Interviewer: What is the target, and where does the binder sit?

Designer: It is a TonB C-terminal domain-containing protein from Hymenobacter, possibly just one domain of it. The binder, a nanobody, sits on a largely helical surface with adjoining loops and a short stretch of strand. The structures are all modeled, so every effect on binding is a prediction rather than a measurement.

Interviewer: The target sequence is: MKNFTQFLFLVAVLLLGARRVQAQGILTTGAHAGGGDALAPASVVSPDSIYVNTDSRPTFAGGDAALTTYLTKNIRYPEAALRQHVSGRVYVSFVLNREGRVTDAHVVRGPGYGLNDEALRLVWLMPNWAPARQQGQAVRVACTIPINFDTQH

The starting nanobody is: QVQLQESGGGLVQAGGSLRLSCATSTHTFSDYSFAWFRQAPGKEREFVAVLRVERGSTDYANSVKNRFTISRDNAKNTVYLQMNSLKPEDTAVYYCAAVWEDLDEGPSDGENNWGQGTQVTVSS

Modelled complex:
């Protein structure tokens, strides 16, 4: 057992919500900016297009468990949100490029109080994902991830 | 406890250069990925540059590509942002940010994954 046991109790509630929401968000939502541009013909894959649906979805290295661990270990609740008892979900839209790196990240919606900025930090600094693939080729894909922020107790 | 301290901001004429520094206190500096963000008055905080541990990759916002360079000096536990050909649109508070990449090791303190910021003002 790692030395983060007390953080695991607090984050376990966050992890369950985040794990469930993040998996759904990544699978189903297109990027608001790039979604309409990914219109490559079915028989031709365009490397510069941004897809919203792909044959093979992108996966975080190590799967959903690793994504949950990344968020758990790196989330820092902003002081302004703690002082004002602000909780909530920040929706971050981004593109995963053909190497699986995050690009084009922005907050779609969130409660503010520093939570939007914190969510941007977490997304922009993600390690590489396994890229999305279309007809066997790595492609750019639009993603949206909800990040849950819940106060202790 | 990991703390991030930015320095090197100031007033500079358009076309000029500045080098921002982000000093850290962690002995596991090489396990962190770092980024610079900026926030102009009345605007949302926006991404500037990232330097990731894996593969040593860097990425930049389109507005700063080819003008700004992010780098690190592991011996000094310091991340840099070299800013050249500065424009008035670059005026903002610049923030250093970090995450650790080793999922088996966490930061010792989650409260300081953002720096406090350094002001850059570019006069026309």
């Amino acid at each position: 057992m790692k030395n983060f046991t007390q953080f695991l109790f607090l984050v376990a509630v966050l992890l369950l919500g985040a794990r469930r929401v993040q998996a759904q968000g990544i699978l189903t939502t297109g990027a608001h900016a790039g979604g309409g541009d990914a219109l490559a013909p079915a028989s031709v894959v365009s490397p510069d297009s941004i897809y919203v649906n792909t044959d093979s979805r992108p996966t975080f290295a190590g799967g959903d468990a690793a994504l949950t661990t990344y968020l758990t270990k790196n989330i820092r609740y902003p002081e302004a949100a703690l002082r004002q008892h602000v909780s909530g979900r920040v929706y971050v839209s981004f593109v995963l490029n053909r190497e699986g790196r995050v690009t084009d990240a922005h907050v779609v919606r969130g409660p503010g109080y520093g939570l939007n900025d914190e969510a941007l930090r977490l997304v922009w600094l993600m390690p590489n994902w396994a890229p999305a693939r279309q007809q066997g080729q790595a492609v750019r894909v639009a993603c949206t991830i909800p990040i849950n922020f819940d106060t202790q107790h | 406890q990991v703390q991030l301290q930015e320095s090197g901001g100031g007033l500079v004429q358009a076309g000029g250069s500045l080098r921002l520094s982000c000093a850290t206190s962690t002995h596991t500096f090489s396990d962190y990925s770092f980024a610079w963000f900026r926030q102009a008055p009345g605007k949302e905080r926006e991404f500037v540059a990232v330097l990731r541990v894996e593969r040593g990759s860097t990425d930049y916002a389109n507005s700063v590509k080819n003008r700004f360079t992010i780098s690190r000096d592991n011996a000094k536990n310091t991340v840099y942002l070299q800013m050249n050909s500065l424009k008035p649109e670059d005026t903002a508070v610049y923030y250093c940010a970090a995450v650790w990449e080793d999922l088996d090791e966490g930061p010792s303190d989650g409260e300081n994954n953002w720096g406090q910021g350094t002001q850059v003002t570019v006069s026309s």

With residues numbered sequentially along each chain, not by an antibody scheme, how do the two meet?

Designer: The target offers hydrophobic side chains, including Tyr70, Leu120, Trp124 and Leu125, alongside polar and charged ones such as Lys73, Asn74, Arg76, Asp117 and Arg121. The nanobody engages the site with its framework and all three binding loops, the CDRs.

Interviewer: The first step puts methionine in place of Ala35, a CDR1 residue resting against the target's Leu125. What happens?

Designer: Predicted binding is greatly reduced, and no reliable binding arrangement emerges. Alanine probably fills a space too tight for methionine. The starting design remains the incumbent, the best so far, on which the next substitution is made.

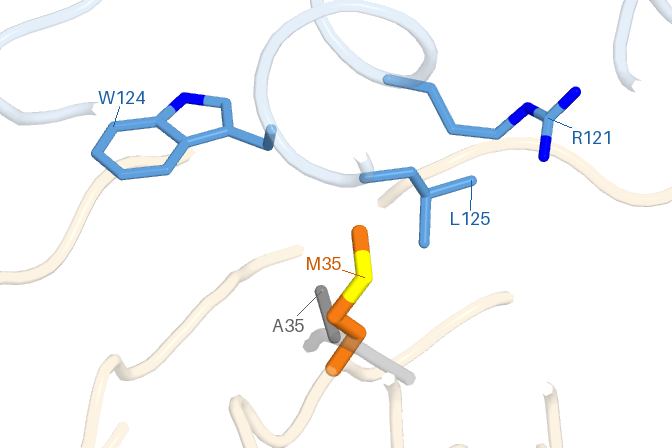
Methionine (orange) in place of Ala35 (gray), with the target's Arg121, Trp124 and Leu125 in blue. These views use one predicted model apiece and draw its polar contacts as dashes; only those that persist from model to model count as bonds in the text.

Interviewer: In CDR3, the backbone of Ala98 hydrogen-bonds to the target's Arg121. What about valine in its place?

Designer: That comes out far behind in the prediction, with the nanobody's placement uncertain. A larger side chain may keep the backbone from sitting where that bond can form.

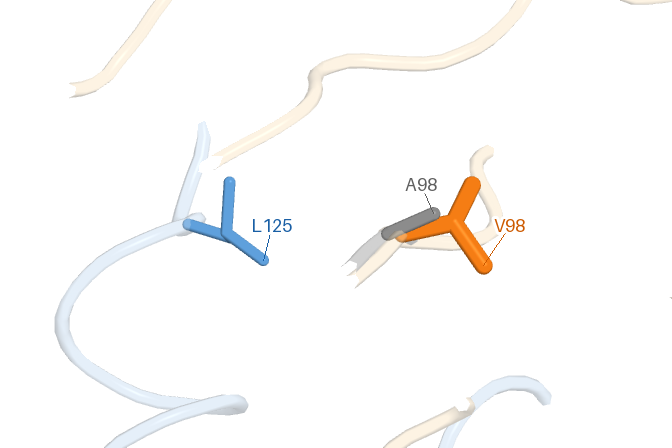
Valine in place of Ala98, overlaid on the incumbent's pose beside target Leu125.

Interviewer: And phenylalanine in place of Glu105, a CDR3 residue that only grazes the target's Lys73?

Designer: It is predicted to weaken binding sharply. The ring finds no lasting partner, the nanobody shifts, and its Asn113 stops packing against the target's Arg76. A bulky hydrophobic group here may rearrange the loop.

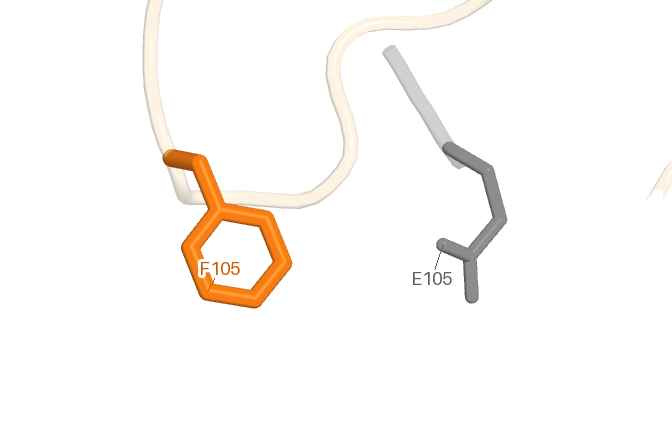
Phenylalanine in place of Glu105, with the incumbent overlaid on the new pose.

Interviewer: Leu103 in CDR3 lies against the target's Ala66 and Tyr70, and its backbone hydrogen-bonds to Lys73. How does phenylalanine fare in its place?

Designer: It comes out behind in the prediction. The ring keeps Tyr70 and reaches Thr69, but the Ala66 contact and the Lys73 bond go. Elsewhere, the binder's Glu101 gains contact with the target's Pro127. Leucine's shape seems to suit this helical patch better than a flat ring.

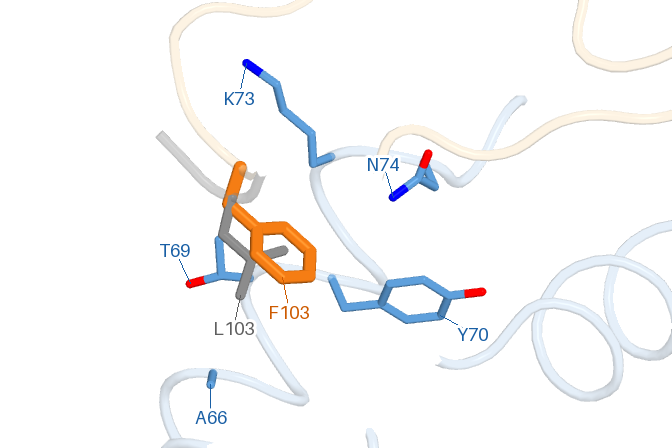
Phenylalanine in place of Leu103, with target Ala66, Thr69, Tyr70, Lys73 and Asn74.

Interviewer: Next is tryptophan in place of Asn113. This CDR3 asparagine hydrogen-bonds to the target's Arg76 and leans on both Arg76 and Arg121.

Designer: That is predicted to be very damaging, and the model has no convincing fit for the complex. Tryptophan can stack well with arginine, but there is probably too little room here.

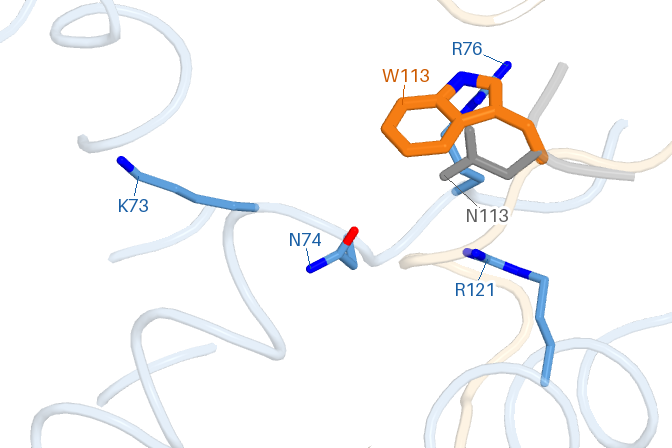
Tryptophan in place of Asn113, overlaid on the incumbent's pose with target Lys73, Asn74, Arg76 and Arg121.

Interviewer: What about methionine in place of Ser33, which brushes the target's Leu125 from CDR1?

Designer: Predicted binding is much reduced, with no dependable docking. Although a leucine is nearby, the longer side chain may crowd the interface instead of adding useful hydrophobic contact.

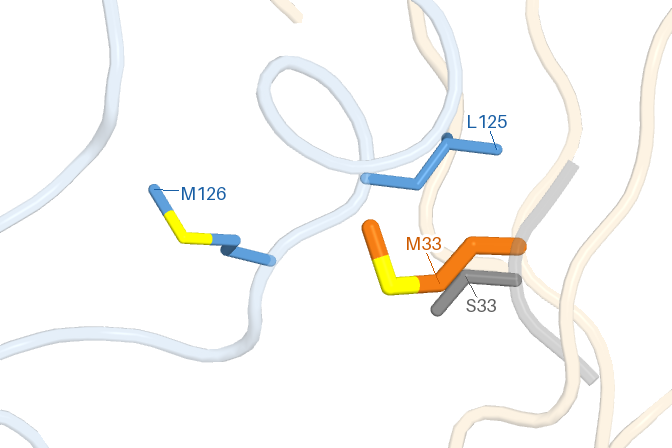
Methionine in place of Ser33, near target Leu125 and Met126.

Interviewer: Suppose glutamate goes in place of Ala98, whose backbone bonds to the target's positively charged Arg121?

Designer: It is predicted to weaken binding greatly, leaving the complex poorly defined. A backbone bond to arginine does not mean the side chain can reach that charge. As with valine, the added bulk is a likely problem.

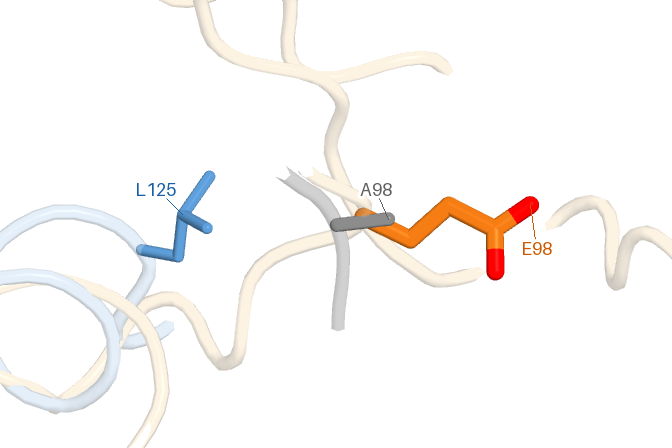
Glutamate in place of Ala98, superimposed on the incumbent's pose near target Leu125.

Interviewer: How about lysine in place of Glu105, with its faint contact to the target's Lys73?

Designer: That comes out far ahead in the prediction and becomes the incumbent. The backbone of Lys105 hydrogen-bonds to Lys73. The binder's Glu101 also meets the target's Pro127, while its Asp59 loses a salt bridge to the target's Arg101. Since phenylalanine removes the same acid, losing the negative charge seems insufficient. Lysine may favor a better loop shape while remaining comfortable in water.

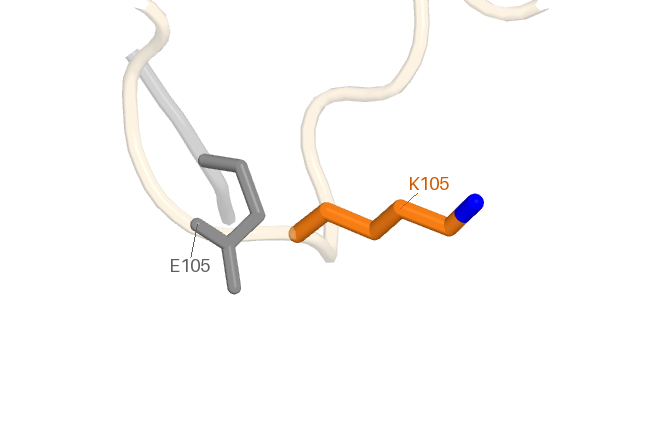
Lysine in place of Glu105, with no target residue close enough to show.

Interviewer: With Lys105 carried forward, what does proline do in place of neighboring Gly106, which just skims the target's Lys73?

Designer: Predicted binding is reduced. Proline skims Lys73 too, but the binder's Glu101 loses the target's Pro127. The new proline's ring may restrict a backbone that benefits from glycine's freedom.

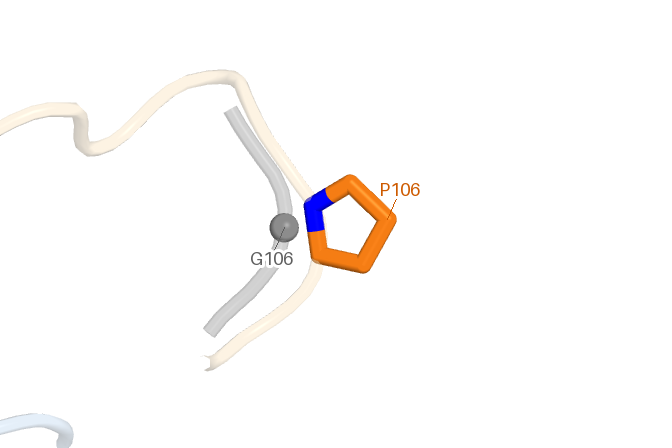
Proline in place of Gly106 in the binder.

Interviewer: In CDR1, Phe34 has only marginal contact with the target's Leu125. What follows from isoleucine in its place?

Designer: It comes out far behind in the prediction, though that marginal contact persists. The binder's Asp59 regains its salt bridge, but its Glu101 and Leu103 lose the target's Pro127 and Ala66, respectively. Those distant changes suggest that the phenylalanine supports the loops from within the nanobody.

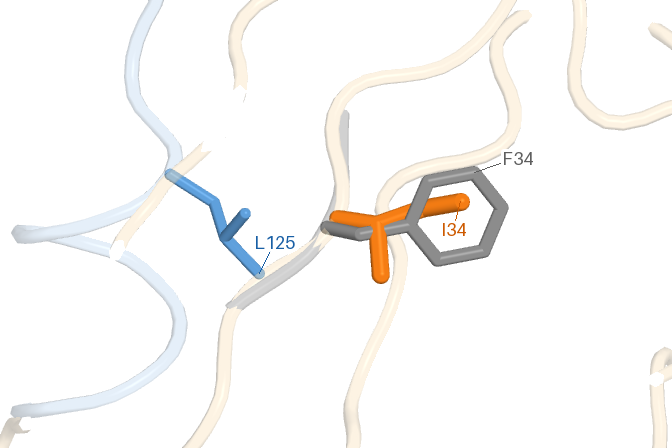
Isoleucine in place of Phe34, beside target Leu125.

Interviewer: And aspartate in place of Phe34, at the same fringe of Leu125?

Designer: That is predicted to be severely damaging, and no trustworthy arrangement appears. A small, charged side chain would be a poor replacement for an inward-facing ring, which fits the proposed supporting role.

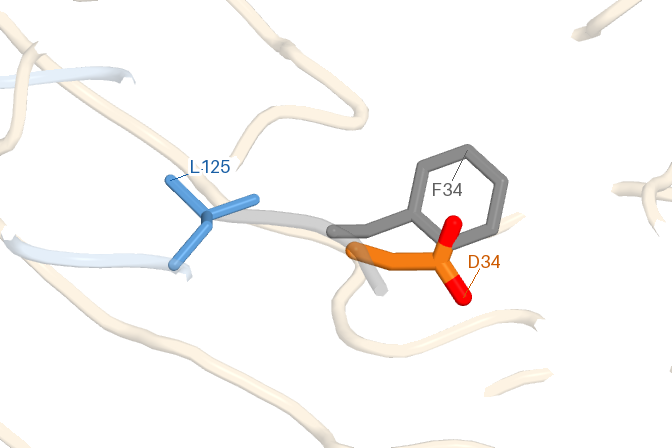
Aspartate in place of Phe34, overlaid on the incumbent's pose near target Leu125.

Interviewer: What about lysine in place of Ala98, the backbone partner of the target's Arg121?

Designer: Predicted binding is sharply reduced, and the nanobody has no clear placement. Hydrophobic, acidic and basic replacements all fare alike here, which points to size more than charge.

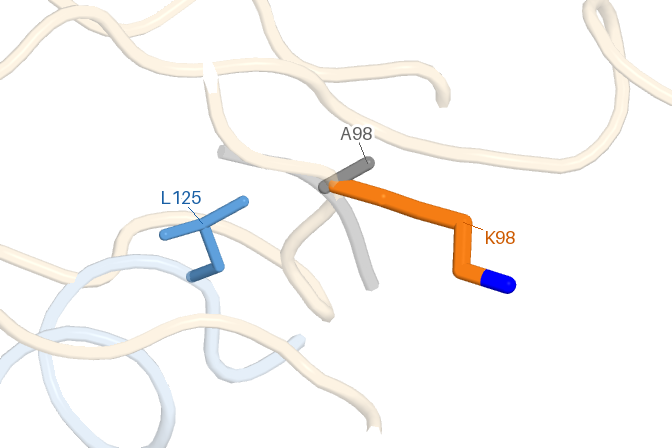
Lysine in place of Ala98, laid over the incumbent's pose beside target Leu125.

Interviewer: In the incumbent's CDR3, Asn112 hydrogen-bonds to the target's Asn74, Arg76 and Lys73 backbone, while its own backbone bonds to Arg121. What does arginine do in its place?

Designer: It is predicted to weaken binding. Arginine holds no consistent contact with the target, so that network disappears. Asparagine's short amide can both donate and accept hydrogen bonds, which probably suits this basic patch better than a long, positive side chain.

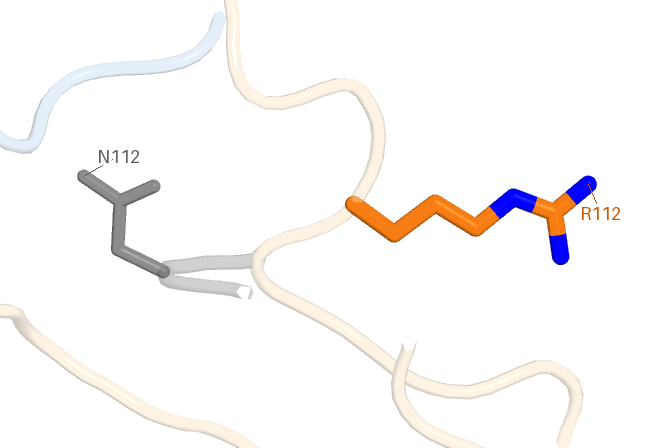
Arginine in place of Asn112, with the incumbent superimposed on the new pose.

Interviewer: The next step puts tyrosine in place of Ala35, against the target's Leu125. How does it compare?

Designer: It comes out far behind in the prediction, without a credible docked position. Together with the methionine result, this suggests very little spare room beside that leucine.

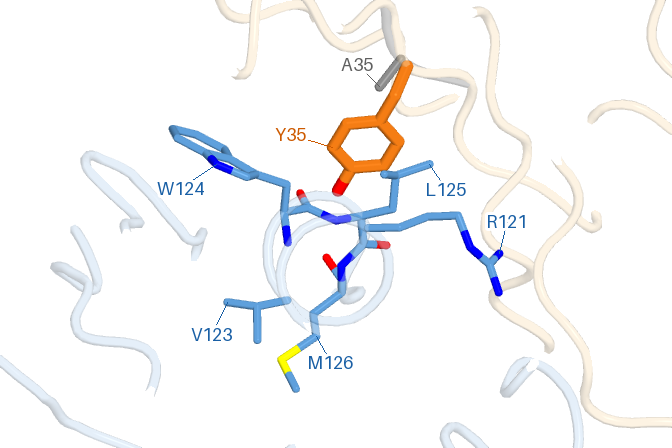
Tyrosine in place of Ala35, overlaid on the incumbent's pose with target residues including Arg121, Trp124 and Leu125.

Interviewer: What about asparagine in place of Asp102, a CDR3 residue in glancing contact with the target's Lys73?

Designer: Predicted binding is improved, and this becomes the incumbent. Asn102 has no persistent target contact, but the salt bridge between the binder's Asp59 and the target's Arg101 returns. Removing a charge while keeping the shape may help the loop settle, though the local contacts do not explain the gain.

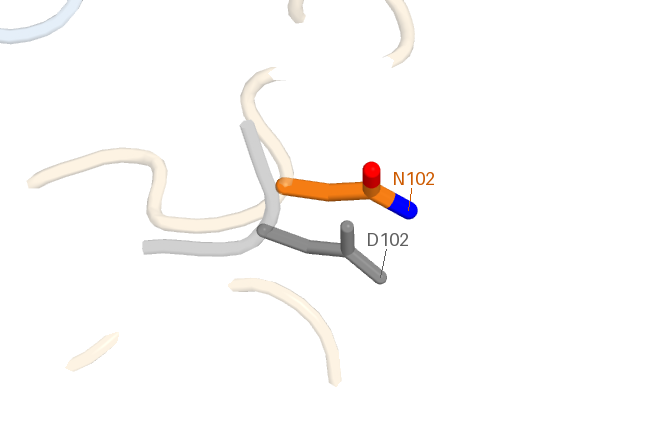
Asparagine in place of Asp102, with no target residue near enough to draw.

Interviewer: Keeping Asn102 and Lys105, consider asparagine in place of Glu54. This CDR2 glutamate rests against the target's Asn128 and hydrogen-bonds to its backbone.

Designer: Predicted binding is essentially unchanged, so the incumbent keeps Glu54. The shorter asparagine makes no regular contact with the target, suggesting that the link to Asn128 contributes little overall.

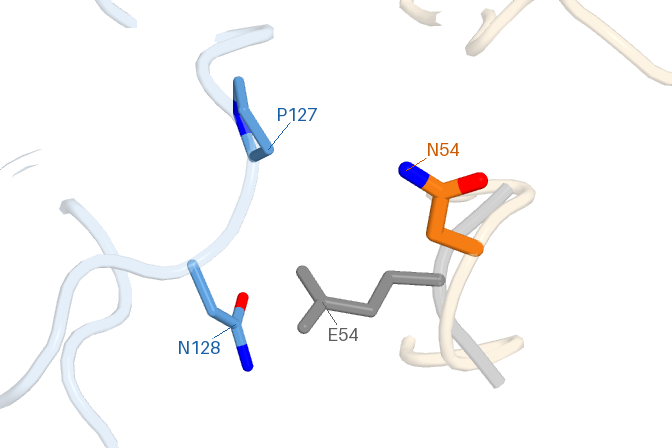
Asparagine in place of Glu54, with target Pro127 and Asn128.

Interviewer: Val99 in CDR3 nestles among the target's Tyr70, Asn74 and Leu125. What happens with serine in its place?

Designer: It is predicted to weaken binding greatly, and the model cannot place the nanobody with any certainty. Valine's branched, nonpolar side chain probably fills the space between those residues, where a smaller, polar serine would leave a gap.

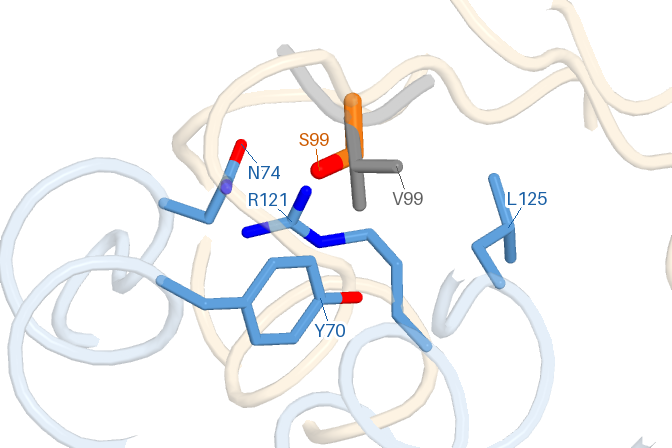
Serine in place of Val99, overlaid on the incumbent's pose with target Tyr70, Asn74, Arg121 and Leu125.

Interviewer: And leucine in place of Glu111, a CDR3 residue with no stable target contact in the incumbent?

Designer: It is predicted to be tolerated, coming out about level, and is not carried forward. Leucine finds no steady partner either. The backbone of the binder's Leu103 gains a hydrogen bond to the target's Lys73, while that of Asn112 loses one to the target's Arg121. The two changes may cancel.

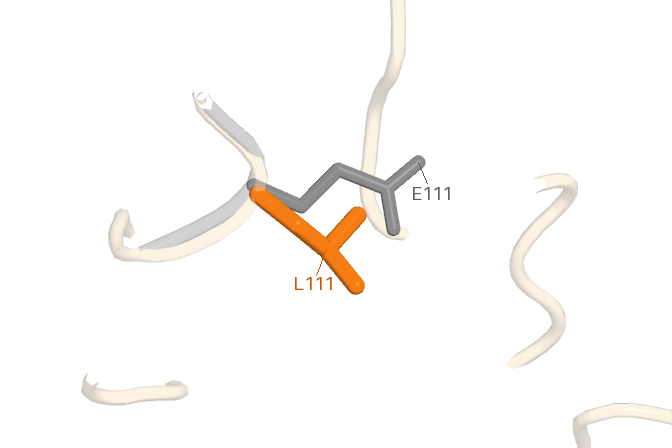
Leucine in place of Glu111, with no target residue close enough to appear.

Interviewer: Which design comes out best overall?

Designer: The one with lysine in place of Glu105 and asparagine in place of Asp102. It comes out far ahead of the start in the prediction, with a confidently modeled interface. Its sequence is: QVQLQESGGGLVQAGGSLRLSCATSTHTFSDYSFAWFRQAPGKEREFVAVLRVERGSTDYANSVKNRFTISRDNAKNTVYLQMNSLKPEDTAVYYCAAVWENLDKGPSDGENNWGQGTQVTVSS

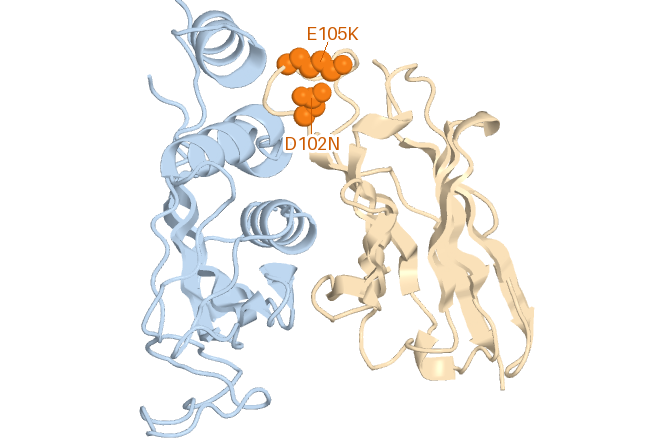
The final complex, with the target in pale blue, the binder in pale orange, and the binder's Asn102 and Lys105 side chains as orange spheres.

Interviewer: So what does this target want from a binder?

Designer: The predictions favor a snug hydrophobic center. The binder's Val99 and Leu103 supply branched, nonpolar side chains around the target's Tyr70, while Ala35 and Ala98 stay small near its Leu125 and Arg121. From the framework, Phe37 and Phe47 cover the target's Trp124, Arg45 pairs with its Asp117, and Trp114 lies against its Arg121, though no step tests those positions.

Along the target's Lys73, Asn74 and Arg76, the predictions favor short amides at binder positions 112 and 113. Nearby in CDR3, they prefer lysine at 105 and neutral asparagine at 102 to the starting acids, and flexible glycine to proline at 106. Binder positions 54 and 111 look more forgiving.

They argue against adding bulk at binder positions 33, 35, 98 or 113, putting phenylalanine at 103 or 105, shrinking Val99 to a polar residue, or giving up the ring of Phe34.